Target, a protein containing a cold-shock domain (CSD): MEEINALIGPSLGKSPTKQPKAKRKPGVVISFDANKGYGFIKGHGRSIFFHINECDEMDTVNIPVGERVSYEVGKDSSGKRCAVNVKSEAKR

Starting binder, a nanobody (VHH): EVQLVESGGGLVQPGGSLRLSCAASGFIFEPHQVIGWVRRAPGKGEELVARISIYFGSTSYADSVKGRFTISADISKNTAYLQMNSLRVEDTAVYYCARADDYRARRISDFHYWGQGTLVTVSS

Here is the predicted structure of the unmutated complex.
């Protein structure tokens, strides 16, 4: 039996190794403006903008710098990269 | 090993134009950062002449240069620019590129990474 199946190579070129969907990423809040309700998260890659409307299961009144979070990469209405589904990872 | 390397300075007559470049190395421009141009002339203090927010794209300028200078950034080239038009003798200075790590940066003290500077001389 051929274990090297053509389905891998020509398996339509759409194998699971492509990244069509957001993945959850860890990061740390590096700035937050409580009056405007937004800030930036830094993880392993480029920093990313977040708005409190994308925060879930966390206190958003005053998010401290240094707060550990997880998030997914999305886009806002203008097409700019932003964090979505942001959750605190402090005390997990 | 964050580095900012300015280029494009030189001698130019009043009314002329120059374009300064600030090439970043050891880091990439990131959304939370602000890039600024600060100048220092002999016998004067430092002046933040222009700044740009990487994420927002918003700019602001010192009153002394509004309408004449334009800051921009090309993220794909990891380079910021200062287009200087209608140059005057009082624009003579060493121009420094600087990076701040807070998107709200608007004062010289907010900038923590600096280039070596490039000399602009405006003289007949």
């Amino acid at each position: 039996m051929e274990e090297i199946n053509a389905l891998i190579g020509p398996s339509l070129g759409k194998s699971p190794t492509k990244q069509p969907k957001a993945k959850r990423k860890p990061g740390v809040v590096i700035s937050f403006d409580a009056n405007k309700g937004y800030g930036f998260i830094k993880g392993h890659g480029r920093s990313i903008f977040f708005h409190i409307n994308e925060c879930d299961e966390m206190d958003t009144v005053n998010i401290p710098v240094g707060e550990r979070v997880s998030y997914e990469v999305g886009k806002d209405s203008s097409g700019k990269r932003c964090a979505v589904n942001v959750k605190s990872e402090a005390k997990r | 090993e964050v580095q900012l390397v300015e280029s494009g300075g030189g001698l130019v007559q009043p009314g002329g134009s120059l374009r300064l470049s600030c090439a970043a190395s050891g880091f990439i421009f990131e959304p939370h950062q602000v890039i600024g141009w600060v100048r220092r002339a002999p016998g004067k203090g430092e002046e933040l002449v222009a700044r740009i927010s990487i994420y927002f794209g918003s700019t602001s300028y010192a009153d002394s240069v509004k309408g004449r200078f334009t800051i921009s950034a090309d993220i794909s080239k990891n380079t910021a620019y200062l287009q200087m038009n209608s140059l005057r003798v009082e624009d003579t200075a060493v121009y420094y590129c600087a990076r701040a790590d807070d998107y709200r940066a608007r004062r010289i003290s907010d900038f923590h990474y600096w280039g070596q500077g490039t000399l602009v001389t405006v003289s007949s």

The site lies mainly on the target's β-strands, where Tyr38, Phe40 and Phe49 form an aromatic patch bordered by Lys36, Lys42, Arg46 and Lys80. The binder's CDR1 loop lies against target Arg46 and Ser47, with binder His32 hydrogen-bonding to Ser47 and touching target Ile30 and Phe40. CDR2 covers the aromatic patch, and CDR3 meets it beside target Ser31.

Residues are numbered sequentially along each chain, without an antibody numbering scheme. All structures and effects described here are computed, coming from a model's assessment of the predicted interface and not from measurement. Each trial alters the parent, meaning the best design up to that point, and is compared with it.

## Trial 1: F56M

Binder Phe56, in CDR2, rests against all three rings of the target's aromatic patch. With methionine in its place, predicted affinity falls sharply, and the model finds no reliable binding arrangement. In this parent, a flexible thioether apparently cannot replace the packing of ring on ring.

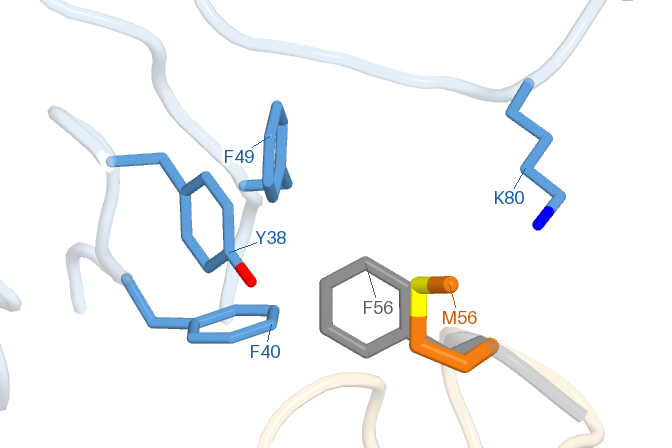
F56M overlaid on the parent's pose near target Tyr38, Phe40 and Phe49, with the old side chain gray, the new one orange and target residues blue. Each close-up shows one of several predicted models, with close polar atoms joined by dashes; the discussion ignores those that don't recur across predictions.

## Trial 2: I28Q+Y55M

Binder Ile28 touches target Arg46, while binder Tyr55 lies against target Phe40, Phe49 and Lys80. Together the substitutions bring a large fall in predicted affinity and leave the pose uncertain. Losing either the nonpolar CDR1 contact or the CDR2 ring could be responsible.

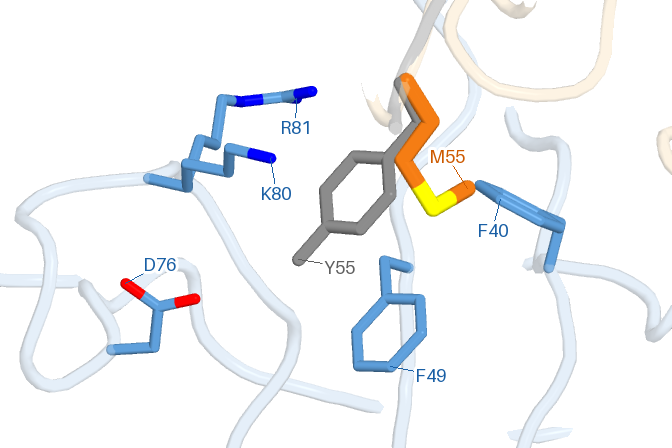
Y55M superimposed on the parent's pose, with target Phe40, Phe49, Asp76 and Lys80.

## Trial 3: Y103F

This substitution removes the hydroxyl from binder Tyr103, a CDR3 residue contacting target Ser31, Tyr38 and Phe40. Predicted affinity rises, and the variant becomes the parent.

Phe103 keeps those contacts and adds target Asp33. Neighbouring binder Arg104 now also touches Asp33 and hydrogen-bonds to the backbone of target Phe32. Without a hydroxyl to accommodate, the ring probably lets the loop settle more closely against the strand.

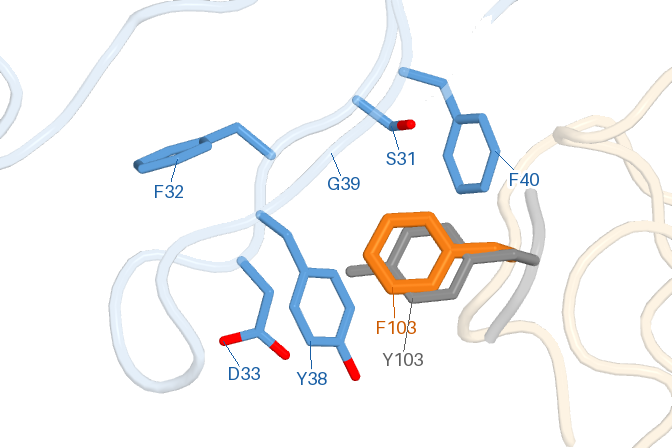
Y103F among target Ser31, Phe32, Asp33, Tyr38 and Phe40.

## Trial 4: F103G

Glycine removes the side chain with which binder Phe103 meets target Ser31, Asp33, Tyr38 and Phe40. Predicted affinity falls steeply. No dependable pose emerges, plausibly because a broad packing surface is gone and the loop is more flexible.

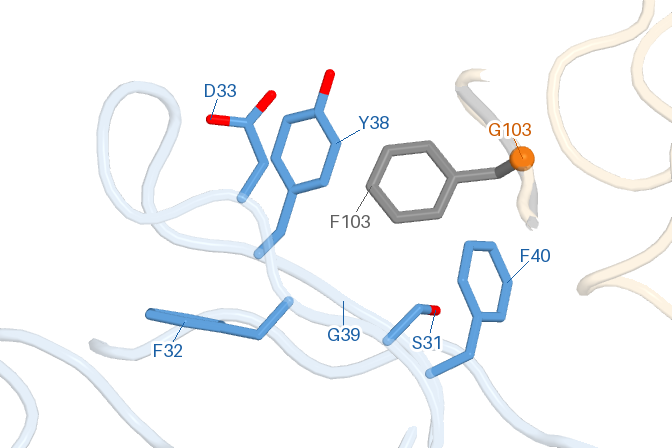
F103G placed on the parent's pose beside target Ser31, Asp33, Tyr38 and Phe40.

## Trial 5: I28L+E30T

Binder Ile28 and Glu30 both touch target Arg46. Glu30 also forms a salt bridge with target Lys42 and a hydrogen bond to the backbone of target Ser47. The pair causes a large fall in predicted affinity, and the binder cannot be placed with confidence. Threonine is neutral and shorter than glutamate, which makes it the likelier cause, although the altered branching at position 28 may contribute.

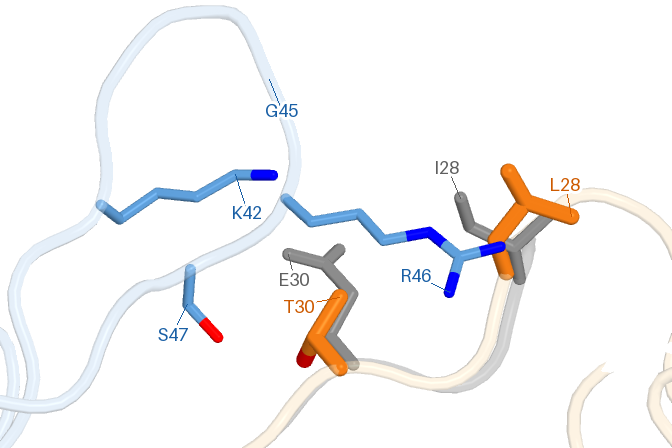
I28L+E30T overlaid on the parent's pose near target Lys42, Arg46 and Ser47.

## Trial 6: Y55W

In the current parent, binder Tyr55 contacts target Phe40, Phe49 and Lys80, hydrogen-bonding to target Asp76 through its hydroxyl and to Lys80 through its backbone. With tryptophan, predicted affinity is essentially unchanged, so tyrosine stays. Trp55 preserves the packing and the backbone bond, loses the bond to Asp76 and reaches target Arg81. The extra surface may offset the lost polar contact.

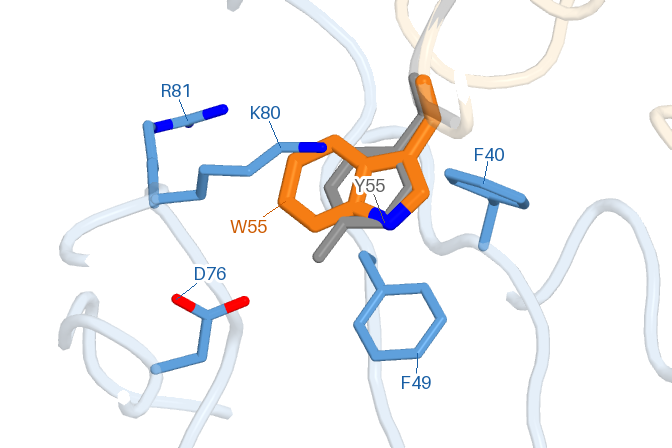
Y55W with target Phe40, Phe49, Asp76, Lys80 and Arg81.

## Trial 7: F29N

Binder Phe29, in CDR1, only grazes target Arg46. On its replacement by asparagine, predicted affinity falls a long way. Asn29 makes no lasting target contact, the binder shifts, and its Ile28 loses touch with Arg46. The phenyl ring may support the loop's shape, positioning neighbours that make the direct contacts.

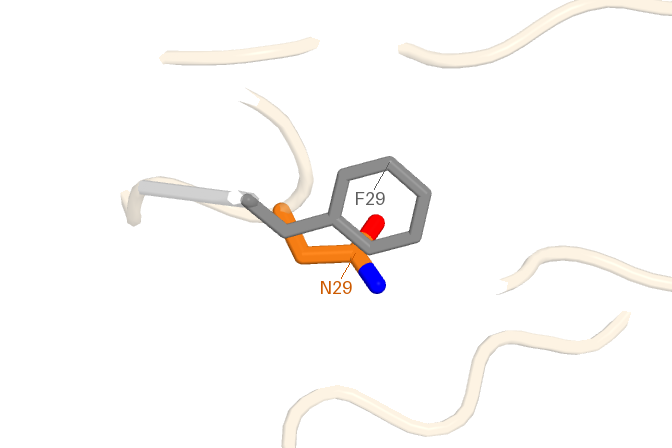
F29N, with no target residue near enough to be drawn.

## Trial 8: F103T

Small, polar threonine replaces the binder ring that lies against target Ser31, Asp33, Tyr38 and Phe40. The fall in predicted affinity is large, and the pose is unresolved. Taken with the glycine result, this suggests that the position needs a broad hydrophobic face, which a short branched side chain cannot supply.

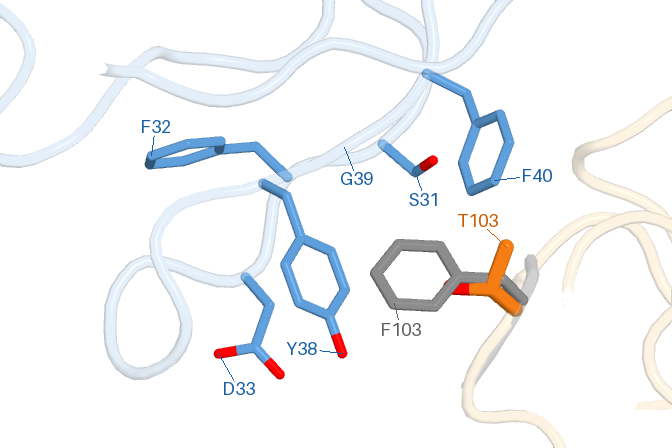
F103T superimposed on the parent's pose among target Ser31, Asp33, Tyr38 and Phe40.

## Trial 9: S53E

Binder Ser53, in CDR2, has no consistent contact with the target. With glutamate here, predicted affinity rises, and S53E joins Y103F in the parent.

Glu53 has no regular partner either. Elsewhere, binder Phe103 gains contact with target Phe32, while binder Phe56 loses target Phe40. These changes do not clearly explain the gain, though a negative charge may suit the lysine-rich surroundings of the site.

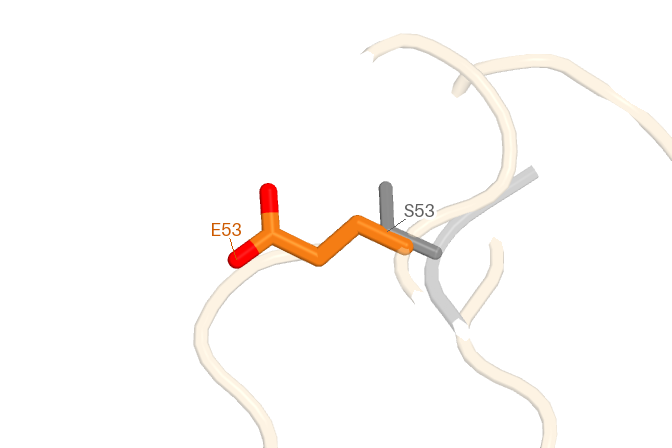
S53E, with no target residue within drawing range.

## Trial 10: E30W

Tryptophan replaces binder Glu30, which pairs with target Lys42, touches Arg46 and bonds to the Ser47 backbone. Predicted affinity falls heavily, with no trustworthy pose. This single substitution shows that position 30 is sensitive in its own right, probably because a bulky neutral indole cannot reproduce the carboxylate's interactions.

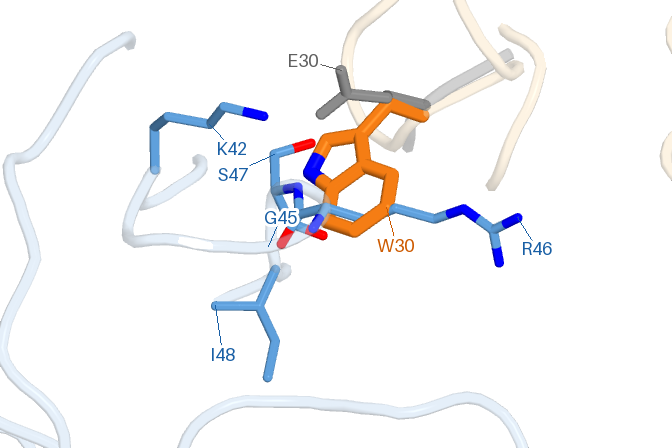
E30W laid on the parent's pose beside target Lys42, Arg46, Ser47 and Ile48.

## Trial 11: Y55R

Binder Tyr55, which sits against target Phe40, Phe49 and Lys80 and bonds to Asp76, becomes arginine. Predicted affinity falls.

Arg55 retains the packing partners, forms a salt bridge with Asp76 and hydrogen-bonds to the backbone of target Arg81. It also brings a positive charge close to Lys80. That repulsion, together with the loss of the ring, probably outweighs the new bonds.

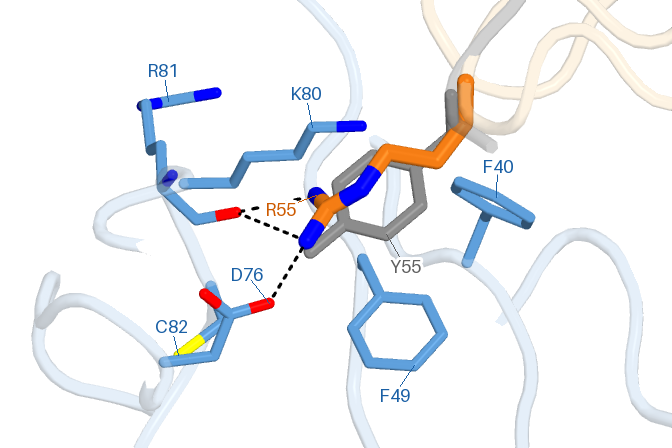
Y55R with target Phe40, Phe49, Asp76, Lys80 and Arg81.

## Trial 12: Y55V+F56L

Between them, binder Tyr55 and Phe56 cover target Tyr38, Phe40, Phe49 and Lys80. When both become smaller aliphatic residues, predicted affinity falls sharply and the binding geometry is uncertain. CDR2 likely has too little surface left to cover the patch, but the share of each substitution is unknown.

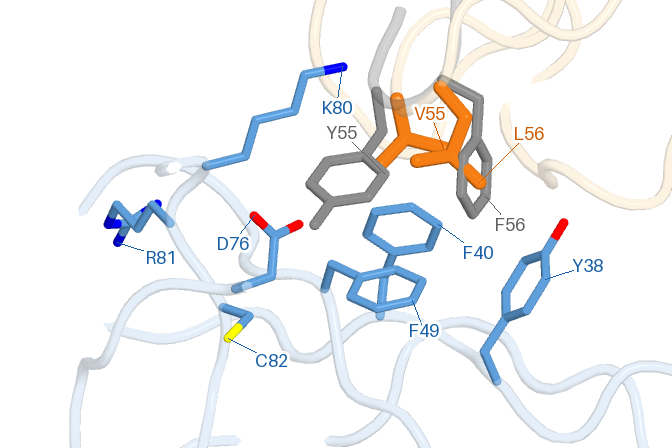
Y55V+F56L near target Tyr38, Phe40, Phe49, Asp76 and Lys80.

## Trial 13: D102N+F103Y

Binder Asp102 just brushes target Ser31, whereas binder Phe103 now contacts target Ser31 to Asp33 and Tyr38 to Phe40. Neutralizing the first and restoring the hydroxyl to the second produces a large fall in predicted affinity.

Asn102 has no stable contact. Tyr103 bonds to the Asp33 backbone but no longer touches target Phe32 or Gly39, and binder Arg104 loses its bond to Phe32. This fits the idea that the hydroxyl hinders close seating of CDR3, although the lost charge may also matter.

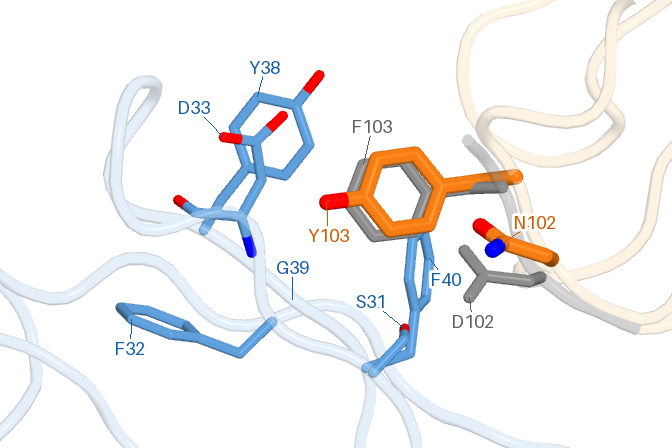
D102N+F103Y beside target Ser31, Phe32, Asp33, Tyr38 and Phe40.

## Trial 14: H112A

Binder His112, late in CDR3, makes no persistent target contact. Trimming it to alanine leaves predicted affinity about level, and the parent is kept. Ala112 is likewise out of contact, so the imidazole seems to contribute little.

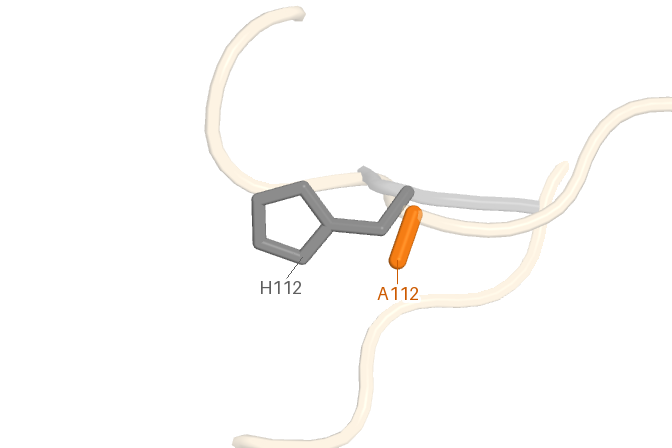
H112A, with no target residue close enough to appear.

## Trial 15: F56M+H112D

In this parent, binder Phe56 touches target Tyr38 and Phe49, and binder His112 remains off the interface. Predicted affinity rises with the two substitutions, and both pass into the parent.

Met56 keeps both aromatic partners, while Asp112 finds no steady contact. Binder Glu53 now forms a salt bridge with target Lys36 and a hydrogen bond to Tyr38. The pliable methionine may give Glu53 room to engage, and Asp112 may add long-range attraction to the basic target.

Neither substitution can be credited alone. F56M is strongly unfavorable in trial 1, where the binder has Ser53, Tyr103 and His112, so its acceptability appears to depend on the rest of the sequence.

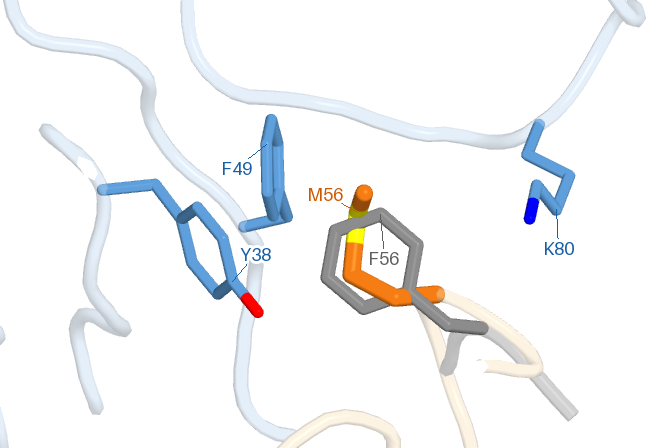
F56M with target Tyr38, Phe49 and Lys80.

## Trial 16: P31W

Binder Pro31 nestles against target Phe40 and Ser47. With tryptophan there, predicted affinity falls markedly, and the model cannot settle on a pose. The indole is probably too large for the space, and losing proline may also loosen the backbone between binder Glu30 and His32.

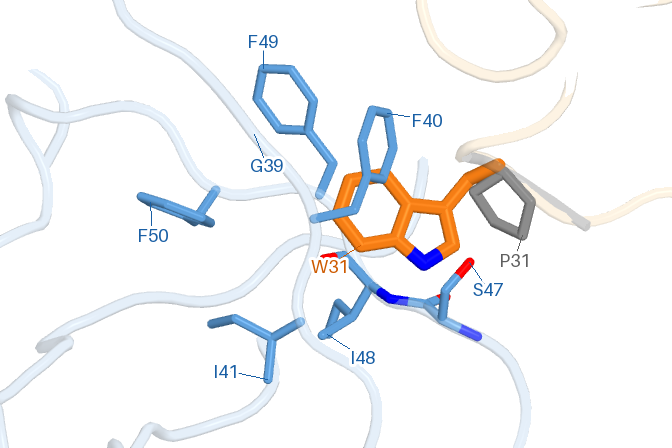
P31W overlaid on the parent's pose near target Phe40, Ser47, Ile48 and Phe49.

## Trial 17: E53F

Phenylalanine replaces binder Glu53, the partner of target Lys36 and Tyr38. Predicted affinity falls, and glutamate is retained. Phe53 lies against target Tyr38 and Phe40, but both polar bonds disappear and binder Met56 loses target Phe49. Charge pairing seems to be worth more here than another ring on the patch.

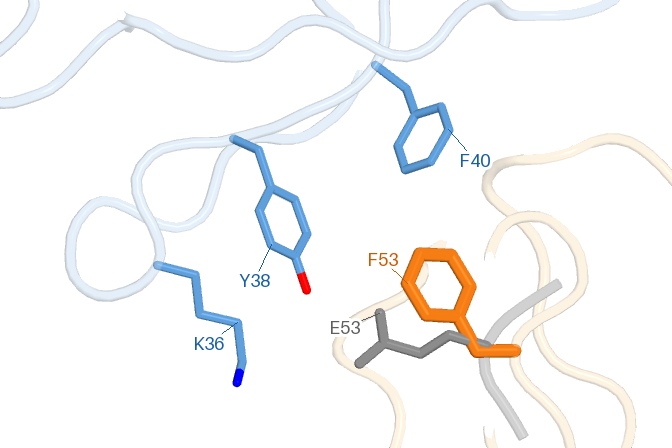
E53F with target Lys36, Tyr38 and Phe40.

## The resulting design

The best design carries S53E+F56M+Y103F+H112D, and its predicted affinity is far above that of the start, with a confidently modelled interface.

Its sequence: EVQLVESGGGLVQPGGSLRLSCAASGFIFEPHQVIGWVRRAPGKGEELVARIEIYMGSTSYADSVKGRFTISADISKNTAYLQMNSLRVEDTAVYYCARADDFRARRISDFDYWGQGTLVTVSS

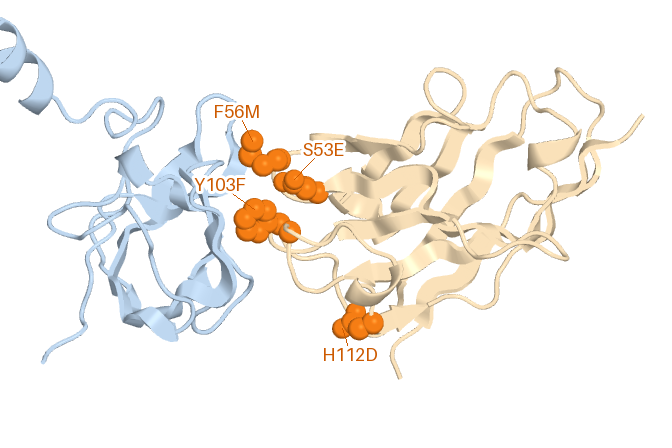
The whole final complex, with the target pale blue, the binder pale orange and the side chains that differ from the start as orange spheres.

## What the target wants

The predictions favor aromatic rings at binder positions 103 and 55 to cover the target's patch. Phenylalanine is the best residue tried at 103, where it accompanies a bond from binder Arg104 to the target backbone. Tyrosine and tryptophan serve about equally at 55. Position 56 supplies hydrophobic contact, with methionine favored only in the design that also carries Glu53, Phe103 and Asp112.

Around the patch, the predictions favor binder carboxylates facing target lysines: Glu30 for Lys42 and Glu53 for Lys36. In CDR1 they also favor keeping compact Pro31 and, despite its slight contact, Phe29. Binder Ile28 and His32 belong to the modelled interface too, although the first is never varied alone and the second is untested.

The changes to avoid, on these predictions, are small residues at 103, a positive charge at 55 beside target Lys80, loss of both rings at 55 and 56, a bulky residue at 31, and replacement of either paired glutamate by an aromatic side chain.